# Redesigning an antibody Fv against an actinomycete toxin

The target is a toxin from Actinomycetes, possibly a single domain of it.

Target sequence: MEVKDSALKHGVRPEDIRHALVNVIIVHFFDDYRMVVGPARDGSLLEVAVNRSSEVIHAMPVRPKFLRRK

The site runs from a helix and loop (toxin Arg18 to Val24) across strands bearing Ile25, Val27, Phe29, Arg34 and Val50 to the turn around Ser53. The binder is an Fv with heavy (HC) and light (LC) chains, each numbered sequentially.

Starting Fv: VH: EVQLVESGGALVQPGRSLRLSCAASGFTFSSYYMHWVRQAPGKGLEWVSGISSSGSNTGYADSVKGRFTISRDNAKNSLYLQVNSLRAEDTALYYCVKGGFGLLSPNLGLIILGYWGQGTLVTVSS VL: DIVMTQFPLSLPVTPGEPASISCRSSQSLDESDDKDNLDWYLQKPGQSPQLLIYLVFIRASGVPDRFSGSGSGTDFTLKISRVEAEDVGVYYCMQSSGGVTFGQGTRLEIK

Predicted structure:
């Protein structure tokens, strides 16, 4: 798992990013990336953006707009 | 450490029934979708069936609909597959598979087959 | 049912060389309710299958970055930038955008 510096700026630990990616709940599709919603190890929900090179470019506590299904 | 241990495979005649079991450990079983995938000897993979974390939703491959029934017992951390009216083409190694996390997702179509057991062999022969 | 067709069926590779495996769907995976749900699995000799890549390009935990996935619609590709001995086995694509179907498998072997 490759995590870019931009993905660490909100204080989400790499271990919690990995946990969310293994336990995907919701996926939002964008042209250049996927926004994955999944739990951190404590069960709190994260939003994690992964680009087409499988690099994690963004991670933070999930915002409400990503909890809605399309 | 996730473990999935299948059992119940046997050599049986066509038309007979078996119950396959999978004992799960090392994760919160009741939070995950579970699946059965089979592989005929020397052949590729075939998804057989899936079940939601609560057991309320199930899915089946067309080749087994009406003959196979998937179930789970969350109190016993166990997954089951009742296989009825067995045919020669059901001969395969049957894998128990841990699927996706199911607590908050209304999307039952997201299937990620993350952890696989060792399989239990079903042989259907005259 | 959506049929998944893999090319090639057998892929002999010299260690250190790149490898490319293609997977084609009989209908577009972009147009289903479960958009581009395309995964790759590896079954090493004598082992159970293991998840390699999901959602076209996301590497599963522990998968080295020499593995990459790409594609959309009907055409998908798994690439290995530099093949190592532990990469031998059978590679399967799987779609879950409409039902659940696997490709027939690609056997990667060292020559």
């Amino acid at each position: 798992m490759e995590v870019k510096d931009s993905a660490l700026k909100h204080g989400v630990r790499p271990e919690d990013i990995r946990h969310a990616l293994v336990n995907v709940i919701i996926v939002h599709f964008f042209d250049d990336y996927r926004m994955v919603v999944g739990p951190a190890r404590d069960g709190s929900l994260l939003e994690v953006a992964v680009n087409r090179s499988s690099e994690v470019i963004h991670a933070m506590p999930v915002r409400p707009k990503f909890l809605r299904r399309k | 450490e996730v473990q999935l241990v299948e059992s119940g495979g046997a050599l049986v005649q066509p038309g007979r029934s078996l119950r396959l079991s999978c004992a799960a450990s090392g994760f919160t079983f009741s939070s995950y979708y579970m699946h059965w995938v089979r592989q005929a000897p020397g052949k590729g993979l075939e998804w057989v069936s899936g079940i939601s974390s609560s057991g309320s939703n199930t899915g089946y491959a067309d080749s087994v609909k009406g003959r196979f029934t998937i179930s789970r017992d969350n109190a016993k951390n166990s997954l089951y597959l009742q296989v009825n009216s067995l045919r020669a083409e059901d001969t395969a190694l049957y894998y128990c598979v841990k699927g996706g996390f199911g607590l908050l997702s209304p999307n039952l179509g997201l299937i990620i087959l993350g952890y696989w057991g060792q399989g239990t062999l079903v042989t259907v022969s005259s | 049912d959506i049929v998944m067709t893999q090319f090639p069926l057998s892929l002999p590779v010299t260690p250190g060389e790149p490898a490319s495996i293609s997977c084609r769907s009989s209908q577009s995976l972009d147009e289903s309710d479960d958009k581009d749900n395309l995964d790759w699995y590896l079954q090493k000799p004598g082992q159970s299958p293991q998840l390699l890549i999901y959602l076209v390009f996301i590497r599963a935990s522990g998968v080295p970055d020499r593995f990459s996935g790409s594609g959309s619609g009907t055409d998908f590709t798994l690439k290995i930038s530099r093949v190592e001995a532990e990469d031998v086995g059978v590679y399967y694509c799987m779609q879950s955008s409409g039902g659940v179907t696997f490709g027939q498998g690609t056997r990667l072997e060292i020559k």

All structures and binding effects here come from computer prediction, not laboratory measurement. Each candidate is built on and compared with the incumbent, the best design so far.

## HC G100Q + HC F101P + LC F57W

With these replacements, predicted binding is much stronger than for the starting Fv. HC Gln100 packs against toxin Val24 and hydrogen-bonds to its backbone, where glycine had no steady contact. HC Pro101 keeps toxin Asn23 and Ile25 but loses Pro39. LC Trp57 retains phenylalanine's contacts with toxin Arg34, Asn51, Arg52 and Ser54, adding Tyr33 and a hydrogen bond to the Asn51 backbone. The credit cannot be divided, and all three carry forward.

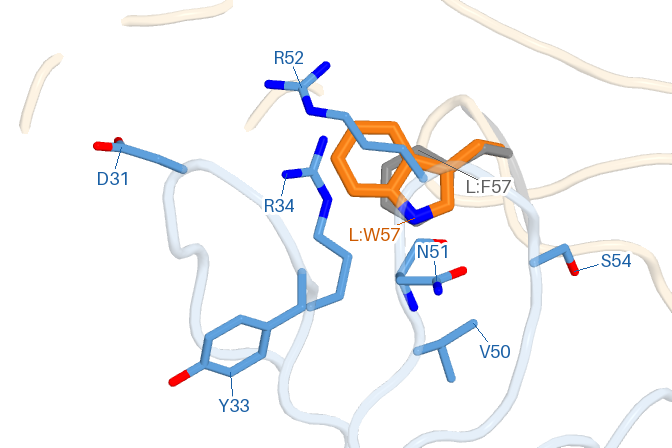
LC F57W (old side chain gray, new orange) among toxin residues (blue), including Tyr33, Arg34 and Asn51. Only one of the repeated predictions is pictured each time, with dashes for its possible hydrogen bonds; the discussion ignores those that don't recur across predictions.

## LC W57E

This variant is predicted to perform far worse than the incumbent, and no reliable complex emerges. Glutamate might seem suited to toxin Arg34 and Arg52, but it probably cannot replace the broad ring lying against them.

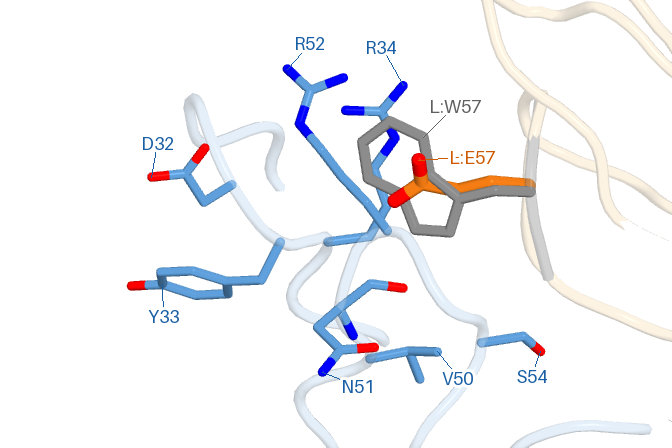
LC W57E overlaid on the earlier pose, near toxin Arg34 and Arg52.

## LC I58V

I58V is a much poorer binder in the model, with no dependable pose. LC Ile58 packs against toxin Arg34 and Val50. Valine is just one carbon smaller, which suggests a closely fitted contact.

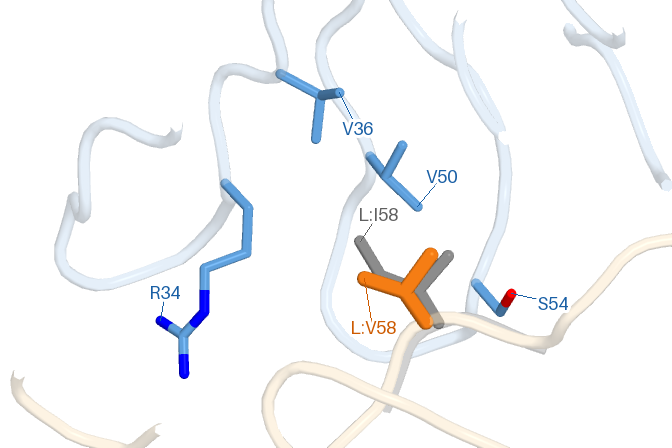
LC I58V overlaid on the earlier pose, beside toxin Arg34 and Val50.

## LC R59P

With R59P, the Fv is expected to bind far worse, and its placement is uncertain. LC Arg59 hydrogen-bonds to the toxin Ser53 backbone and, through its own backbone, to Ser54. Proline lacks both the long side chain and a backbone NH, so it likely disrupts this pairing.

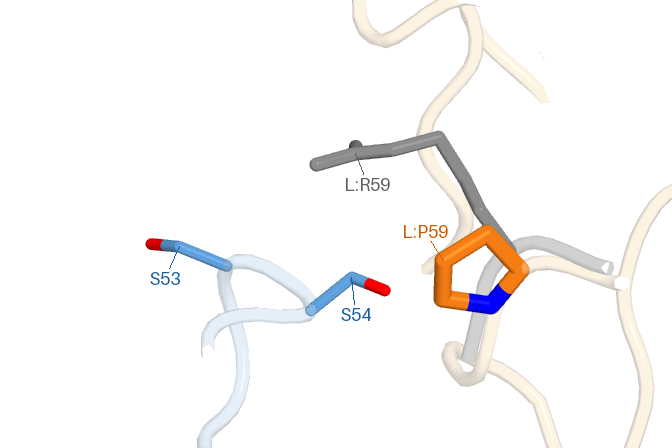
LC R59P overlaid on the earlier pose, by toxin Ser53 and Ser54.

## LC N37L

Computed binding is stronger with N37L. Asparagine only grazes toxin Phe29, while leucine packs against it, plausibly a better partner for the nonpolar ring. This becomes the incumbent.

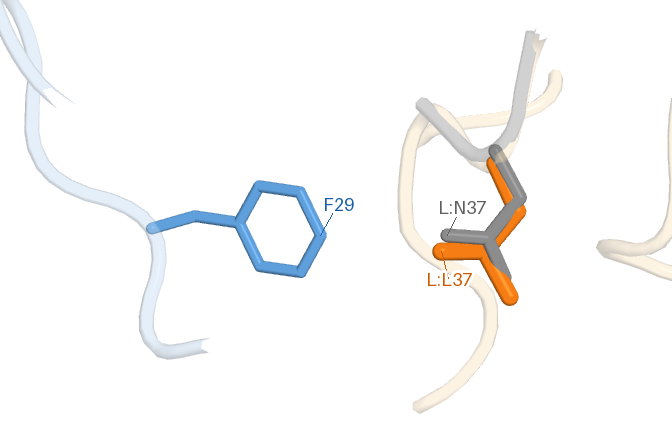
LC N37L next to toxin Phe29.

## HC L110I + LC I58V

The pair is predicted to perform far worse, without a trustworthy pose. HC Leu110 normally rests on toxin Val24, Ile26 and Val27. Since I58V was already damaging alone, this says little about isoleucine at HC 110.

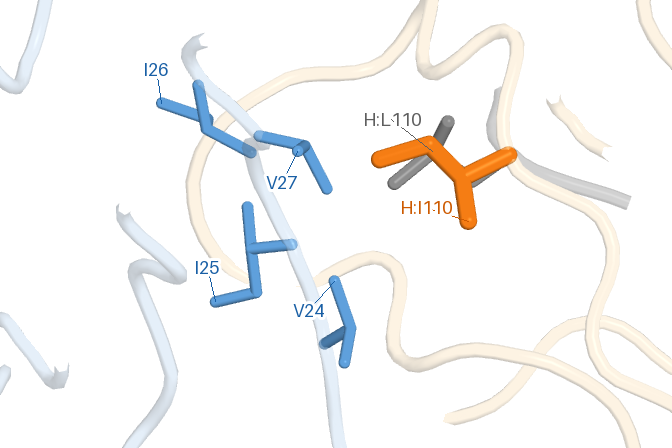
HC L110I with toxin Val24 through Val27.

## HC L110T + LC Y54H + LC L55I

This candidate is modelled as a much weaker binder and cannot be placed confidently. In the incumbent, HC Leu110 and LC Tyr54 both touch toxin Val24, the tyrosine hydrogen-bonds to the Leu21 backbone, and LC Leu55 covers Val27 and Phe29. Reshaping so much nonpolar packing may be the problem, though no replacement is isolated.

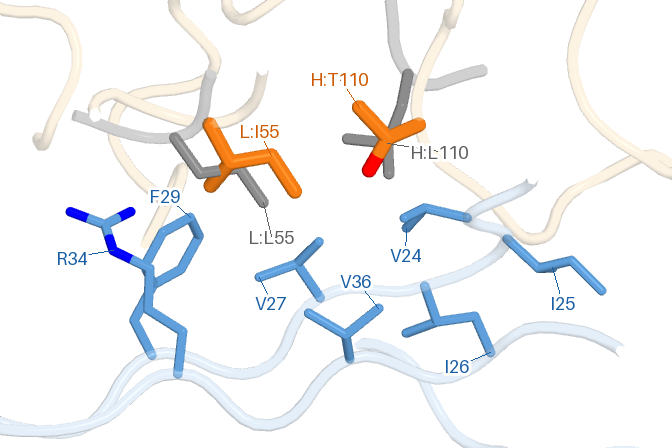
LC L55I and HC L110T near toxin Val24, Val27 and Phe29.

## LC R59K + LC S61R

With both in place, the Fv is expected to bind worse. LC Lys59 keeps the toxin Ser54 contacts but loses the Ser53 hydrogen bond. LC Arg61 packs against toxin Arg18 and Val22, which serine hardly reached, but brings two positive charges together. Either cost could outweigh the added packing, including a new contact between HC Leu104 and toxin Ile26.

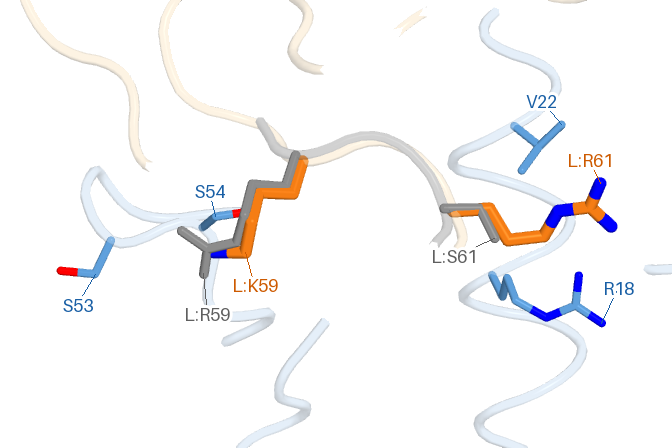
LC R59K and S61R with toxin Arg18, Val22, Ser53 and Ser54.

## HC Y33K + HC L104G

Predicted binding is stronger with this pair, and both carry forward. HC 33 has no steady toxin contact before or after. HC Gly104 loses leucine's backbone hydrogen bond to toxin Arg69, and HC Leu110 loses toxin Ile26. The contacts do not explain the gain.

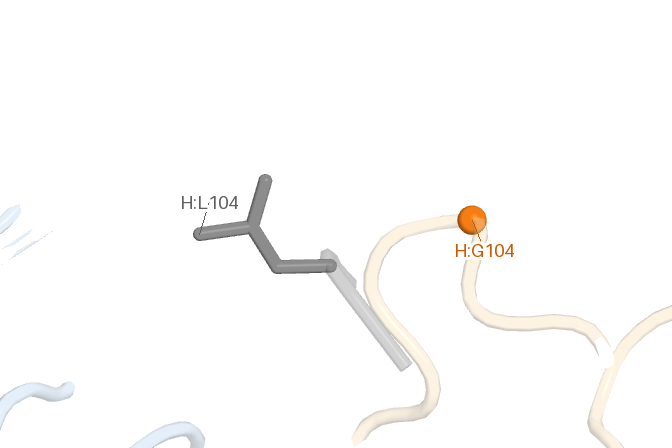
HC L104G, with the earlier binder overlaid on the new pose and no toxin residue close enough to draw.

## LC K35I

K35I performs far worse in the prediction, leaving no reliable pose. LC Lys35 packs against toxin Phe29. Isoleucine is more hydrophobic, but perhaps lacks the necessary reach and flexibility.

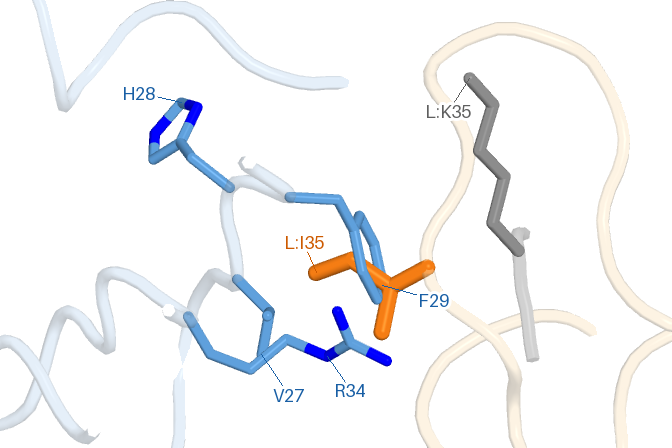
LC K35I overlaid on the earlier pose, near toxin Phe29.

## HC L110E

This is modelled as a much poorer binder, with an uncertain placement. HC Leu110 sits on toxin Val24, and a carboxylate against that nonpolar surface would probably be costly to strip of water.

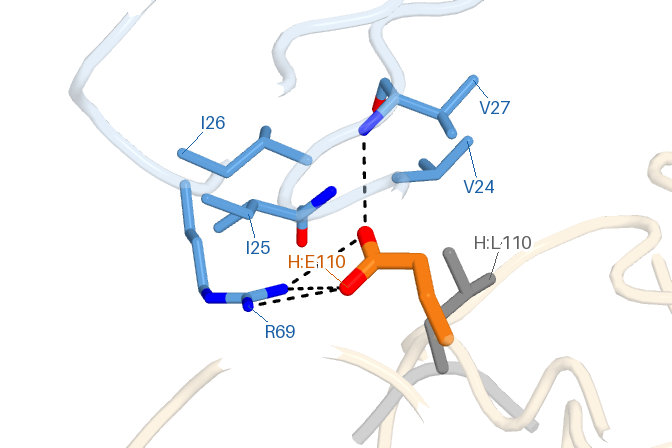
HC L110E with toxin Val24 through Val27 and Arg69.

## HC Q100L + LC D36Y + LC Y54I

Together, these are expected to weaken binding greatly. HC Leu100 touches toxin Asn23 and Val24 but loses the backbone hydrogen bond. LC Ile54 gives up both Val24 and the bond to Leu21. LC Tyr36 packs against toxin Phe29 and Arg34, where aspartate only brushed Arg34, while LC Leu37 loses Phe29. New contacts elsewhere, including HC Lys98 bonding to toxin Asn23, apparently do not compensate.

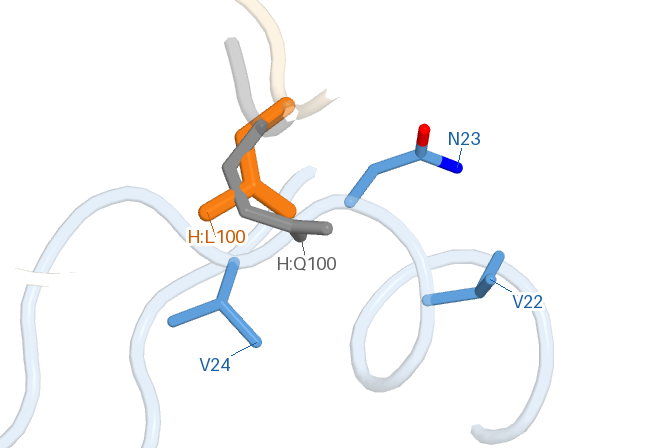
HC Q100L beside toxin Val22, Asn23 and Val24.

## HC N57S + HC S105T + LC D30L

Computed binding is about the same as for the incumbent, which stays. HC Thr105 gains packing against toxin Arg69, to no evident benefit. The other two positions have no steady toxin contact in either design.

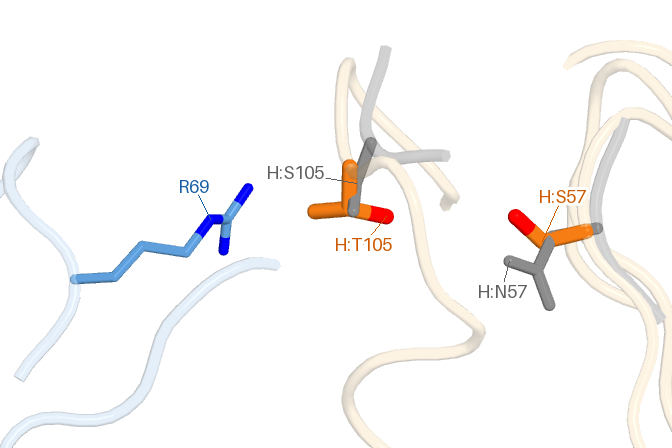
HC S105T and N57S, with toxin Arg69.

## HC P101Y + LC I58N

The variant is predicted to perform far worse, and no dependable complex forms. Tyrosine replaces the compact proline against toxin Asn23 and Ile25, while asparagine puts a polar group where isoleucine met Val50. Given the earlier sensitivity of LC 58, I58N is the likelier cause.

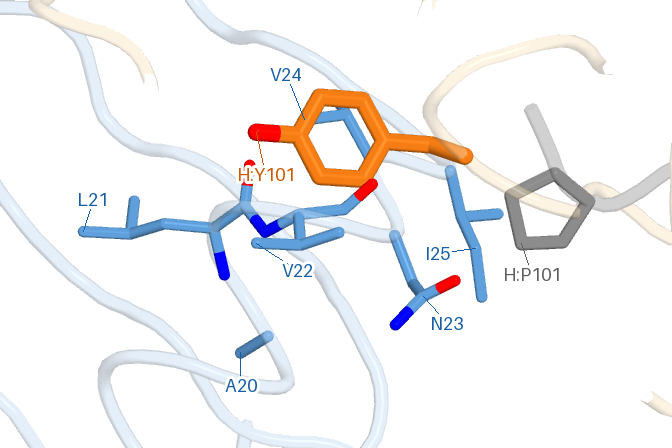
HC P101Y overlaid on the earlier pose, near toxin Asn23 and Ile25.

## HC Y32R + LC K35L + LC I58V

This trio makes a much weaker binder in the model. HC Arg32 preserves tyrosine's packing and hydrogen bond with toxin Asn23, and LC Leu35 still touches Phe29. LC Val58 keeps toxin Val50 but loses Arg34, which may be why I58V also did poorly alone.

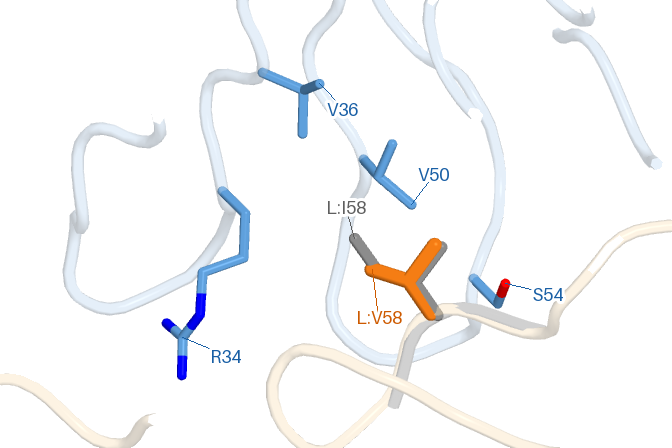
LC I58V with toxin Arg34 and Val50.

## HC L110Y + LC L37Y + LC Y54F

With these, the Fv is expected to bind far worse. HC Tyr110 adds toxin Val27 to Val24, LC Tyr37 stays on Phe29, and HC Gln100 and Ile112 gain contacts nearby. LC Phe54 touches toxin Leu21 but loses Val24 and, lacking a hydroxyl, the backbone hydrogen bond. That loss or the extra bulk could be responsible.

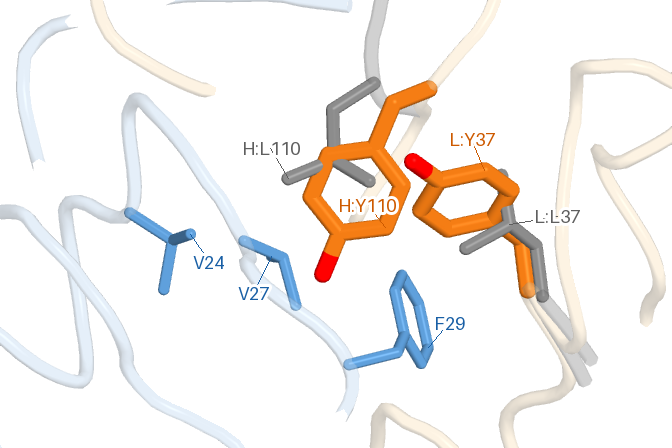
HC L110Y and LC L37Y with toxin Val24, Val27 and Phe29.

## LC K35R + LC I58H

Predicted binding is much weaker, and the pose is unreliable. Arginine keeps lysine's charge near toxin Phe29, whereas histidine sets a polar ring in isoleucine's place against Arg34 and Val50. I58H is the more probable culprit, but neither is tested alone.

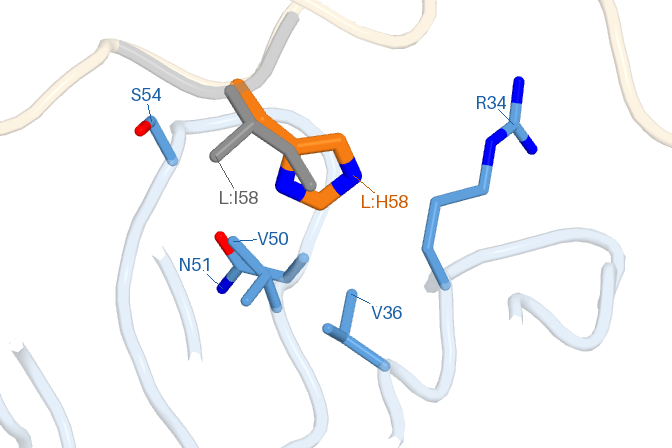
LC I58H overlaid on the earlier pose, beside toxin Arg34 and Val50.

## The resulting Fv and what the toxin wants

The best design carries HC Y33K + G100Q + F101P + L104G and LC N37L + F57W. It has a confidently modelled interface and is predicted to bind far better than the start.

Final Fv: VH: EVQLVESGGALVQPGRSLRLSCAASGFTFSSYKMHWVRQAPGKGLEWVSGISSSGSNTGYADSVKGRFTISRDNAKNSLYLQVNSLRAEDTALYYCVKGQPGLGSPNLGLIILGYWGQGTLVTVSS VL: DIVMTQFPLSLPVTPGEPASISCRSSQSLDESDDKDLLDWYLQKPGQSPQLLIYLVWIRASGVPDRFSGSGSGTDFTLKISRVEAEDVGVYYCMQSSGGVTFGQGTRLEIK

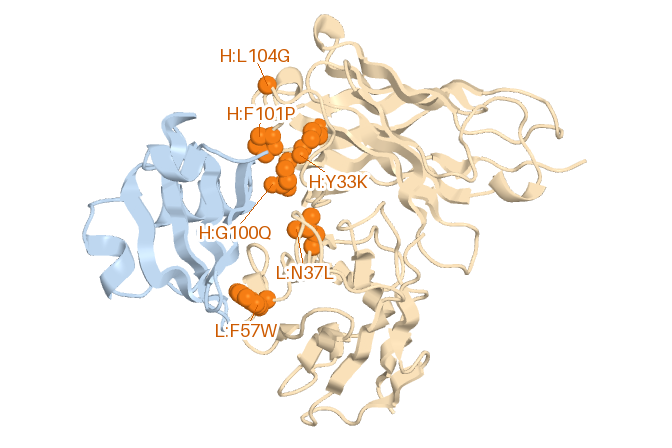
The whole complex, toxin pale blue and Fv pale orange, with replaced side chains as orange spheres.

The predictions favor a closely fitted LC CDR2: tryptophan at 57 against toxin Tyr33, Arg34, Asn51 and Arg52, isoleucine at 58 against Arg34 and Val50, and arginine at 59 bonding to Ser53 and Ser54. At toxin Phe29, they favor leucine at LC 37 and lysine at LC 35, while nonpolar HC Leu110 suits Val24.

Grouped replacements give less direct support for HC Gln100 and LC Tyr54 as hydrogen-bond partners for the toxin backbone, HC Pro101 on Ile25 and LC Leu55 on Val27.

The predictions argue against glutamate at LC 57 or HC 110, proline at LC 59, isoleucine at LC 35, and anything smaller or polar at LC 58. Extra packing is also a doubtful trade when it costs a hydrogen bond to the toxin backbone.